# Side-chain replacements in an antibody Fv directed at YcnE

YcnE is a putative monooxygenase from Bacillota. The site considered here combines helical surfaces, the loops adjoining them and a few strand residues.

Target sequence: MKTKENLLLNVTYTTKPGKRTEFIKTLTQLGVVEQSKQESGNIRYDYFYPLNSDDQLYLVEIWEDSKALALHTQTEHYKQLQSCKNEYLMHTQIEKFYICTTQ

Starting Fv: VH: QITLKESGPTLVKPTQTLTLTCTFSGFSLDTKYVGLSWIRQPPGKALEWLASIKGEDRKFNNPSLKSRLTVTKDTSKNQVVLTMTNMDPVDTATYYCARIELSFYDNTLDVVWGQGTLVTVSS VL: DIQMTQSPSSLSTSVGDRVTITCRASQGISDVLAWYQQKPGKAPKLLIYAASKLESGVASRFSGSGSGTDFTFTISSLQPEDVATYFCQQLYIFPWTFGQGTKLEIK

Backbone model:
């Protein structure tokens, strides 16, 4: 029986004060979410609001493996996101996990 | 051994809805990441990817045809069904189902094609 | 969408000759590209994956190279059984797209 290990990233963006809504609007205009979901190696790419903060944005990514994530970092929509981060973000925290399916 | 076979009508009139069934064996769509794709080829022309469906009912449709396509699965029957609305003579093509499994982990590609079924759209 | 532009559209050459076919992607696709052979009335057969890796059971005269946007498929010494149409496919981002094909014939 073959166990498939996927890569889970929990990303916390801390935005500059008052910049969260504008950051989300920019992500939408760039098509980052939609295009990330179309990558062959993407399993999940969704943003969430933390309950206890107005200046943070939570991103959950699931990739088939580390190569799929590496390919994601080469896309134009990834590069566009990276180029706008200094305008909106104070810092980014990433937690990385391997997750398994037992089927 | 993996096998795939397309079934459905070979002649469809313009405006009608095409329904094709892919019956497969040798693997299960119950697993989270295994998928099946529909690809067509008009006579003498390039292959065109239509849609894919993966394990947890994740569906991907060619955006040029998005409103016309529906893909469903019946894992108890080992079937995936393609429905394509408002058929037109330009949709005349051989329709294939295919298992295309890209593994980035070991950088492999596992591809199995069905034999294809020609669908002619004419009055 | 990522467009795949393949050239030439047809090619006629002699047994034993070297055959070269190219595909260009409209944006970078890394090495996530496959090459197929298709004979009339048959489904495509996978020859090359990951741009340069030979599929099991495929003759060693077939090879592929490239990364990013420019890809090359080569038959080192054409054999009579190689008469077919050849396609590239990018599998990097949906919609998956194919080259238009190259019809290969023997003089």
């Amino acid at each position: 029986m073959k166990t498939k290990e996927n890569l889970l990233l929990n990303v916390t963006y801390t935005t500059k004060p008052g910049k969260r809504t504008e950051f989300i609007k920019t992500l939408t205009q760039l098509g980052v979410v939609e295009q990330s979901k179309q990558e062959s190696g993407n399993i999940r790419y969704d943003y969430f609001y933390p309950l206890n903060s107005d200046d943070q944005l939570y991103l959950v990514e699931i990739w088939e493996d580390s190569k799929a994530l590496a390919l994601h970092t080469q896309t134009e929509h990834y590069k566009q996101l990276q180029s706008c981060k200094n305008e909106y973000l104070m810092h980014t925290q990433i937690e990385k996990f391997y997750i398994c399916t037992t089927q | 051994q993996i096998t795939l076979k397309e079934s459905g009508p070979t002649l469809v009139k313009p405006t009608q809805t095409l329904t094709l069934t892919c019956t497969f064996s040798g693997f299960s769509l119950d697993t989270k990441y295994v998928g099946l794709s529909w690809i067509r080829q008009p006579p003498g022309k390039a292959l065109e990817w239509l849609a894919s469906i993966k394990g947890e009912d994740r569906k991907f449709n060619n955006p040029s045809l998005k409103s016309r396509l529906t893909v469903t699965k019946d894992t108890s029957k080992n079937q995936v069904v393609l429905t394509m609305t408002n058929m037109d003579p330009v949709d005349t093509a051989t329709y294939y189902c295919a298992r295309i499994e890209l593994s980035f982990y070991d950088n492999t590609l596992d591809v199995v094609w069905g034999q294809g079924t020609l669908v002619t759209v004419s009055s | 969408d990522i467009q795949m532009t393949q050239s030439p559209s047809s090619l006629s050459t002699s047994v034993g000759d070297r055959v070269t076919i190219t595909c260009r992607a409209s944006q970078g696709i890394s090495d996530v590209l496959a090459w197929y052979q298709q004979k009339p009335g048959k489904a495509p057969k996978l020859l090359i994956y990951a741009a340069s890796k030979l599929e099991s059971g495929v003759a060693s005269r077939f090879s592929g190279s490239g990364s990013g946007t420019d890809f090359t498929f080569t038959i080192s010494s054409l054999q009579p059984e190689d008469v077919a149409t050849y396609f590239c496919q990018q599998l990097y981002i949906f919609p998956w797209t194919f080259g238009q094909g190259t019809k290969l014939e023997i003089k």

All structures and binding effects described here are computed predictions, not measurements. Numbering is sequential along each chain. Binder residues are labelled heavy or light, and unlabelled residues belong to the target. Each step modifies the parent, the best design up to that point.

## Step 1: heavy G55R and light Y92I/F94Y

Heavy G55 has no stable contact. Light Y92 hydrogen-bonds to S40 and the L71 backbone and rests against L71 and T75, while light F94 engages Q38. Introduced together, the replacements are a predicted improvement for binding, and the variant becomes the parent.

Light I92 and Y94 retain the main-chain bonds to S40 and Q38, and light I92 still meets L71. Heavy R55 only grazes Q103. The tyrosine's additional contacts appear dispensable, but no single replacement can be credited.

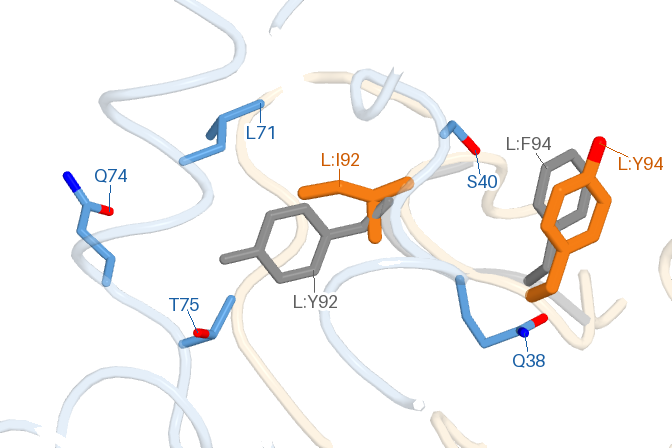
Light Y92I/F94Y, with old side chains gray, new ones orange, and target Q38, S40, L71, Q74 and T75 blue. Only one of the repeated predictions is pictured each time, with dashes for its possible hydrogen bonds; some don't hold up in repeat predictions, and the text doesn't count them.

## Step 2: heavy K54D/F60S/F104L

Heavy K54 brushes S40, heavy F60 lies against Q38, and heavy F104 covers S40, G41, E64 and K67. Consider the combined change, which is predicted to worsen binding greatly.

The variant cannot be placed reliably on the target. Loss of aromatic surface and reversal of a charge are both plausible causes.

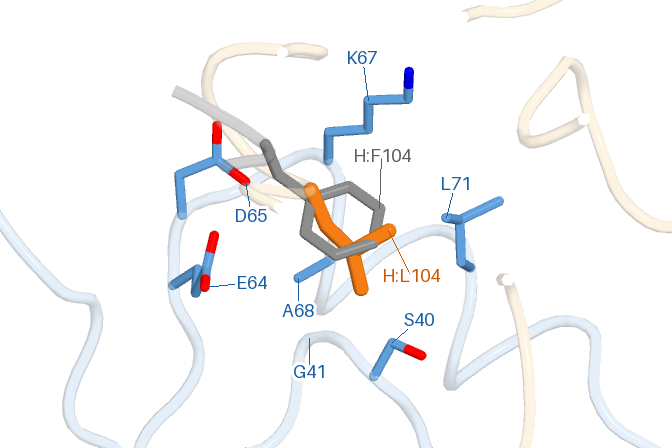
Heavy F104L, with the variant overlaid on the parent's pose, beside target S40, G41, E64, K67 and L71.

## Step 3: heavy D30I/Y33S and light V32T

Heavy Y33 rests on E64, while heavy D30 and light V32 lightly touch Q103 and L71, respectively. According to the structural model, these replacements decrease binding.

Neither new heavy residue holds a contact, and light T32 remains marginal. Heavy R55 pairs with E64 but also approaches the positive K4. That repulsion, or the missing tyrosine ring, may contribute.

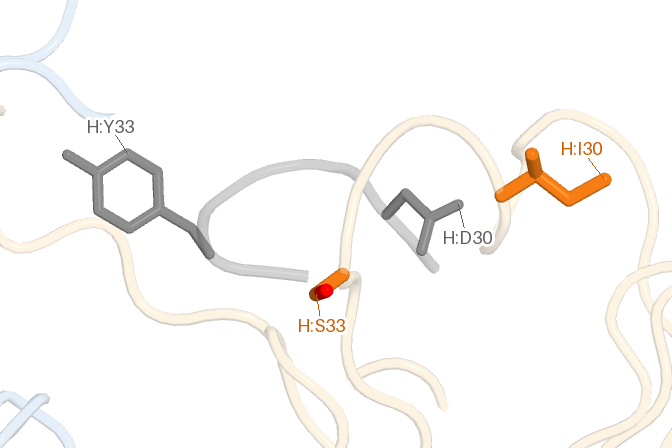
Heavy D30I/Y33S, with the parent overlaid on the new pose and no target residue near enough to draw.

## Step 4: heavy F104G and light I92L/I93F

Heavy F104 spans S40, G41, E64 and K67. Light I92 meets S40 and L71, and light I93 meets Q38 and E39. In this binder, the combination is a predicted setback.

The pose moves, and heavy G104 makes only glancing contact. Light L92 preserves its predecessor's interactions, while light F93 exchanges Q38 for T75. Since glycine cannot fill the space of a phenyl ring, lost packing is a likely factor.

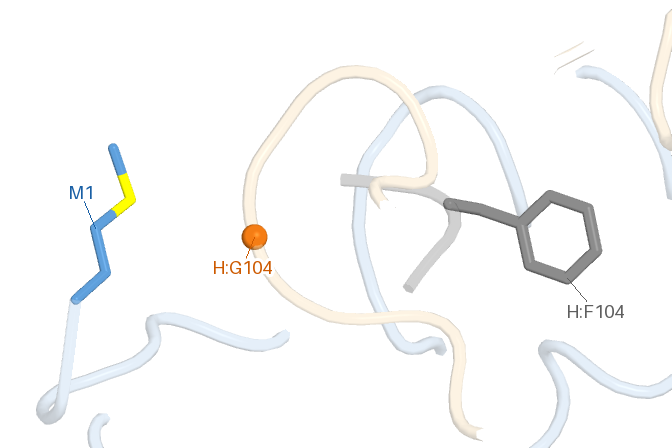
Heavy F104G, with the parent overlaid on the new pose and target M1 drawn.

## Step 5: heavy L36V

Heavy L36 makes no persistent contact with YcnE. Consider its replacement by valine, which tends to leave modelled binding alone.

The valine is equally uninvolved, so a smaller hydrophobic residue seems tolerated. The replacement is not carried forward.

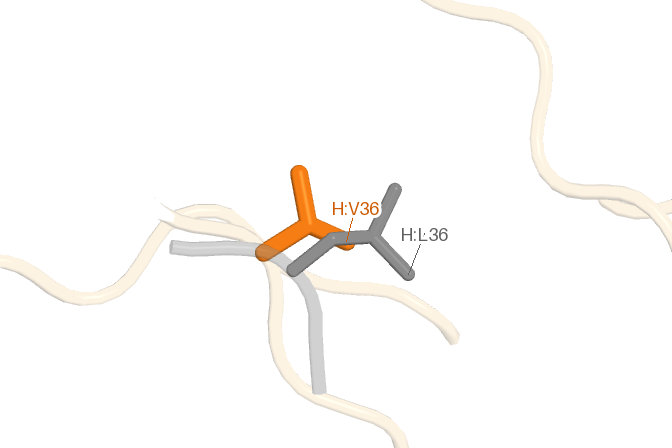
Heavy L36V, with no target residue near enough to draw.

## Step 6: heavy Y105L/D106G and light I92L

Heavy Y105 lies against K4 and E5 and bonds to the E5 backbone. Heavy D106 forms a salt bridge with K4, and light I92 engages S40 and L71. According to the model, the replacements increase binding, giving a new parent.

Heavy L105 settles against D65 and K67, bonding to D65 through its main chain. Heavy G106 has no contact, and light L92 keeps the existing ones. Elsewhere, heavy K54 bonds to the S40 backbone, heavy R55 pairs with E64, and light V32 closes on L71. The benefit may lie in this broader adjustment.

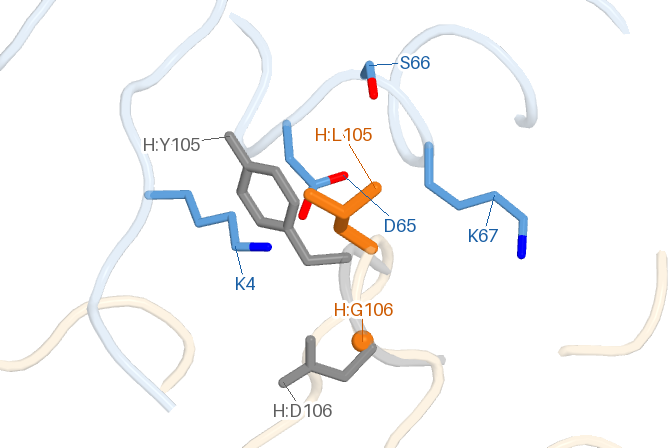
Heavy Y105L/D106G, with the parent overlaid on the new pose, beside target K4, D65, S66 and K67.

## Step 7: heavy G106D

Heavy G106 has no regular partner on the target. Introduced alone, aspartate is a predicted improvement for binding, and this variant becomes the parent.

Heavy D106 also lacks a stable contact, so direct interactions do not explain the gain. Aspartate may restrain CDR-H3 more than flexible glycine does. The result suggests that step 6 owes its advantage to heavy Y105L, light I92L or both.

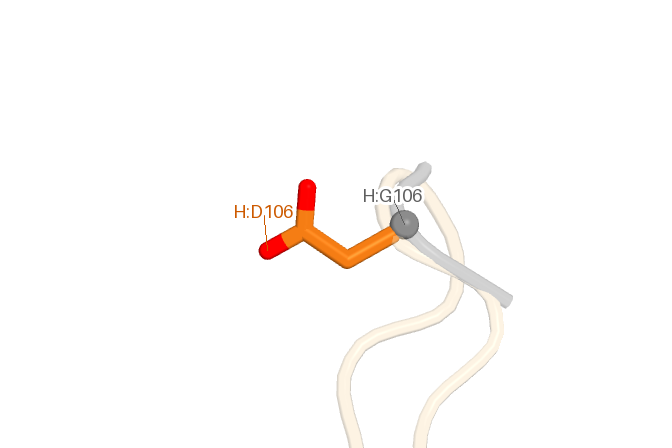
Heavy G106D, with no target residue within drawing range.

## Step 8: heavy Y33F/L102R/N107M

Heavy Y33 now hydrogen-bonds to D65, heavy L102 skims S40, and heavy N107 has no stable contact. Consider these replacements together, which sharply worsen computed binding.

In an altered pose, heavy R102 forms a salt bridge with D65 and joins heavy M107 against K67. Heavy F33, lacking the hydroxyl, disengages, and heavy K32 loses its bonds to the E5 and E64 backbone. The new contacts apparently cannot compensate for the arrangement they displace.

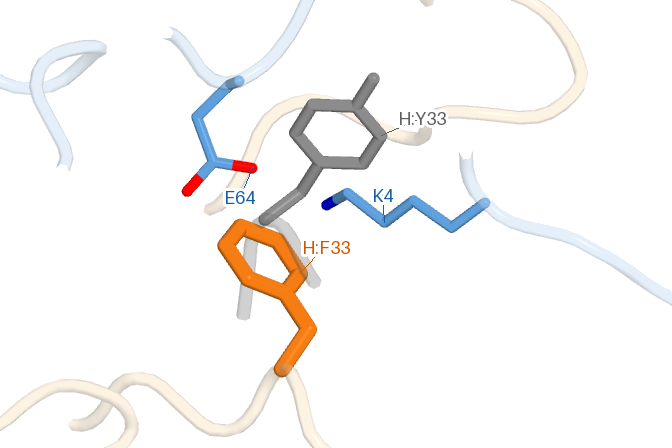
Heavy Y33F, with the parent overlaid on the new pose, beside target K4 and E64.

## Step 9: heavy L105D

Heavy L105 rests on D65 and bonds to it through the main chain. According to the structural model, aspartate here greatly decreases binding.

The main-chain bond survives, but the new carboxylate sits beside that of D65. Heavy K32 loses its bonds to the target backbone, and heavy Y33 its bond to D65. Exchanging nonpolar surface for a repelling charge probably unsettles this whole patch.

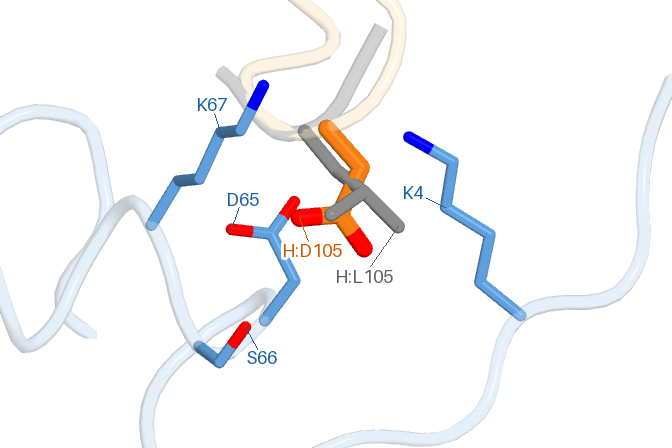
Heavy L105D beside target K4, D65, S66 and K67.

## Step 10: light L91W

Light L91 hydrogen-bonds to S40 through its backbone. Placed in this binder, tryptophan is a large predicted setback.

The S40 bond remains, yet heavy Y33 parts from D65 and heavy R55 loses its salt bridge with E64. The local contact offers no explanation, but the bulky indole may crowd neighbouring loops and so disturb the heavy chain.

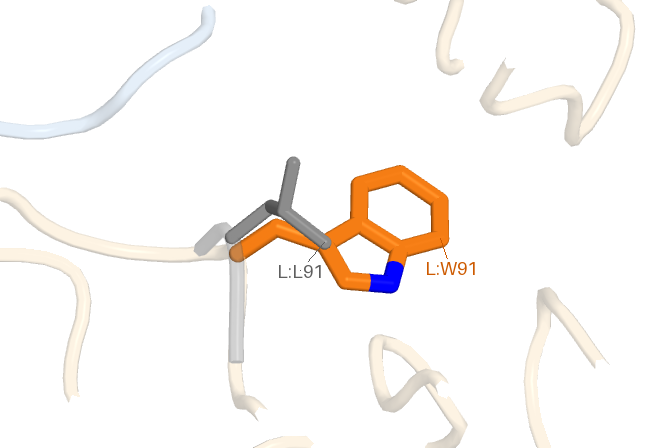
Light L91W, with no target residue close enough to appear.

## Step 11: heavy R58I/L105D and light Y94L

Heavy R58 bonds to the N42 backbone, lies on I43 and pairs with E64. Heavy L105 meets D65, and light Y94 meets Q38. Consider this set, which is expected to weaken binding severely.

No dependable pose emerges. Heavy L105D is already very unfavorable alone, so the cost of the other replacements cannot be separated.

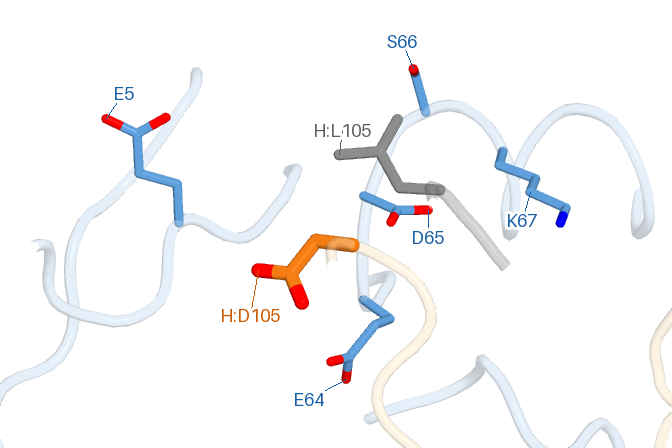
Heavy L105D with target E5, E64, D65, S66 and K67.

## Step 12: heavy T31K and light L92Y/I93R

Heavy T31 has no consistent contact, light L92 engages S40 and L71, and light I93 lies across Q38 and E39. In the structural model, the replacements strongly decrease binding.

Heavy K31 reaches Q103, light Y92 keeps the leucine's contacts, and light R93 bonds to Q38 but leaves E39. Despite new polar contacts elsewhere, heavy K32 and Y33 lose their hydrogen bonds. Those losses may outweigh the gains, although the responsible replacement is unclear.

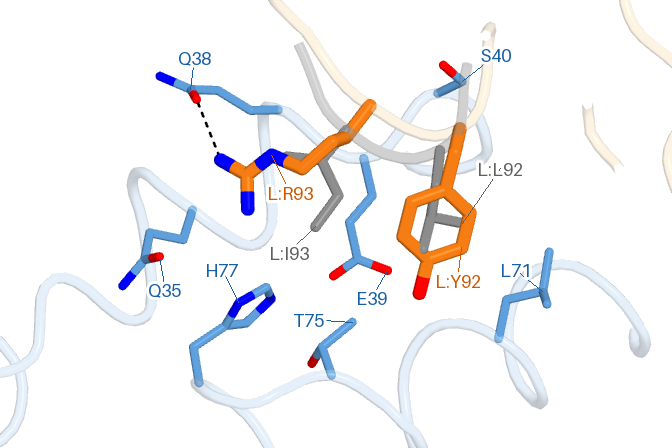
Light L92Y/I93R among target residues including Q38, E39, S40, L71 and T75.

## Step 13: heavy K32S/F60A/L105D

Heavy K32 lies against K4 and bonds to the E5 and E64 backbone. Heavy F60 grazes K37 and Q38, and heavy L105 covers D65. Introduced together, these replacements are a major setback for predicted binding.

The Fv repositions, with heavy S32 bonding to N6 and heavy A60 out of contact. Heavy D105 gains bonds to the S66 and K67 backbone but remains near D65, so the repulsion inferred in step 9 probably persists.

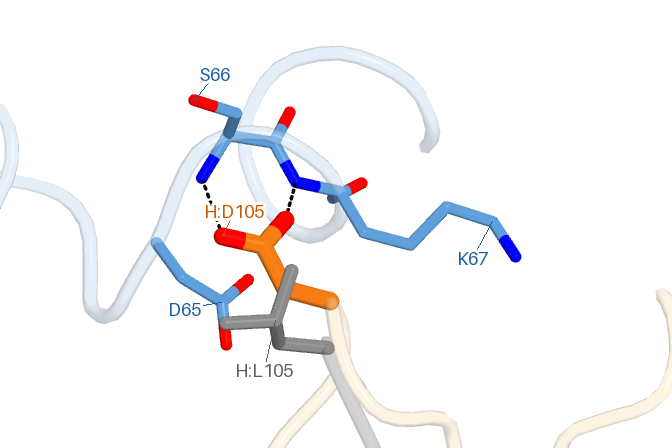
Heavy L105D beside target D65, S66 and K67.

## Step 14: heavy L102F/L105N and light S30A

Heavy L105 rests on D65, whereas heavy L102 only brushes S40, and light S30 skims L71 and Q74. Consider this combination, which markedly worsens modelled binding.

Heavy F102 holds no contact, and light A30 stays peripheral. Heavy N105 retains the D65 interactions, but heavy K32 and Y33 redirect their hydrogen bonds to N6. Because asparagine is neutral, heavy position 105 may need hydrophobic character as well as an absence of negative charge, though the accompanying replacements leave this uncertain.

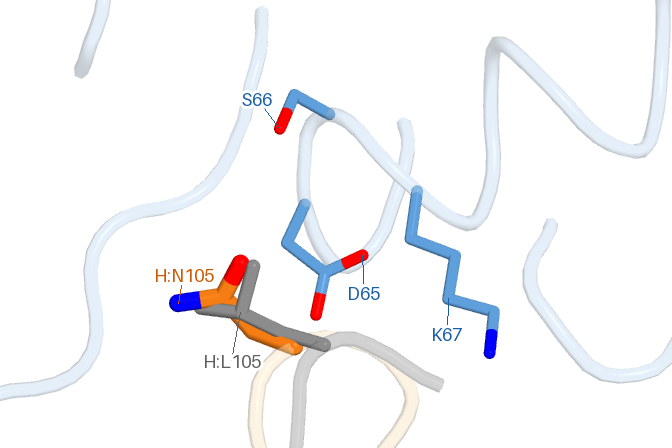
Heavy L105N beside target D65, S66 and K67.

## Step 15: heavy R55K and light Q27D/Y94W

Heavy R55 bonds to N6 and pairs with E64, light Q27 lies at the edge of E76, and light Y94 engages Q38. According to the model, the replacements greatly decrease binding.

Heavy K55 and light D27 have no stable contacts, while light W94 keeps Q38 and adds S40. Heavy K32 and Y33 again lose their hydrogen bonds. Lysine preserves the charge but may lack the reach and bonding geometry of arginine.

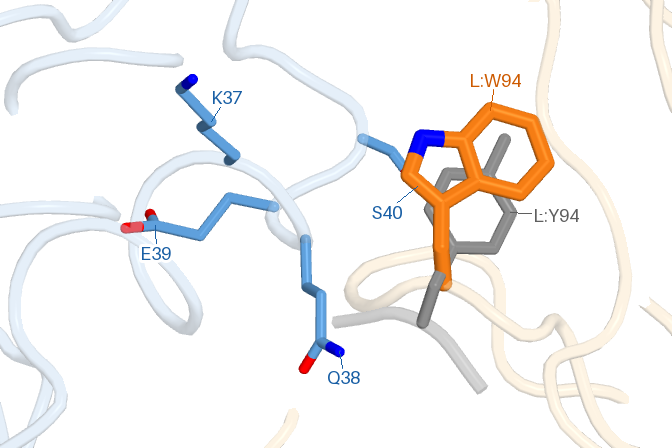
Light Y94W beside target K37, Q38, E39 and S40.

## The design carrying heavy G55R/Y105L and light Y92L/F94Y

The variant from step 7 ranks highest overall. Its interface is modelled with confidence, and it is predicted to bind far better than the starting Fv.

Final sequence: VH: QITLKESGPTLVKPTQTLTLTCTFSGFSLDTKYVGLSWIRQPPGKALEWLASIKREDRKFNNPSLKSRLTVTKDTSKNQVVLTMTNMDPVDTATYYCARIELSFLDNTLDVVWGQGTLVTVSS VL: DIQMTQSPSSLSTSVGDRVTITCRASQGISDVLAWYQQKPGKAPKLLIYAASKLESGVASRFSGSGSGTDFTFTISSLQPEDVATYFCQQLLIYPWTFGQGTKLEIK

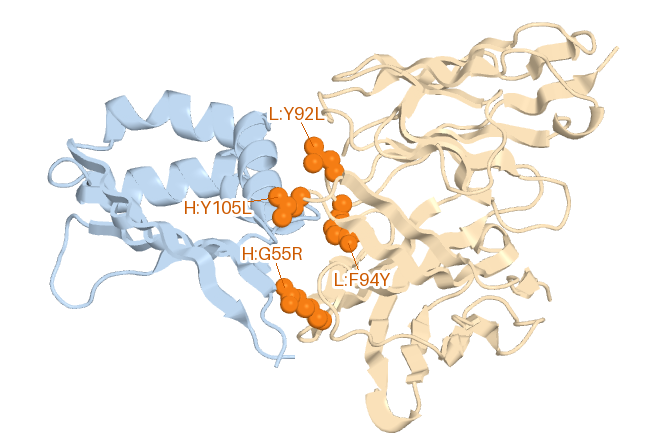
The whole final complex, with the target pale blue, the binder pale orange and side chains differing from the start as orange spheres.

## What the predictions favor at this site

Along Q38 to S40, the predictions favor a CDR-L3 that hydrogen-bonds through the backbone of light positions 91, 92 and 94, supported by light W96. The preferred side chains are leucine at light 91, aliphatic residues at light 92 against L71 and light 93 against Q38 and E39, and tyrosine at light 94.

In CDR-H3, they favor an aromatic ring at heavy 104, bridging the S40 loop and the helix bearing K67, A68 and L71. Leucine suits heavy 105 beside D65, and aspartate is preferred to glycine at heavy 106. Around this core, arginines at heavy 55 and 58 pair with E64, heavy K32 and K54 bond to the target backbone, and heavy Y33 bonds to D65. Many of these preferences rest on grouped replacements and remain tentative.

The clearest choices to avoid are aspartate at heavy 105 and tryptophan at light 91, each a large predicted loss on its own. More generally, the predictions disfavor added contacts that come at the expense of the polar network around E64 and D65.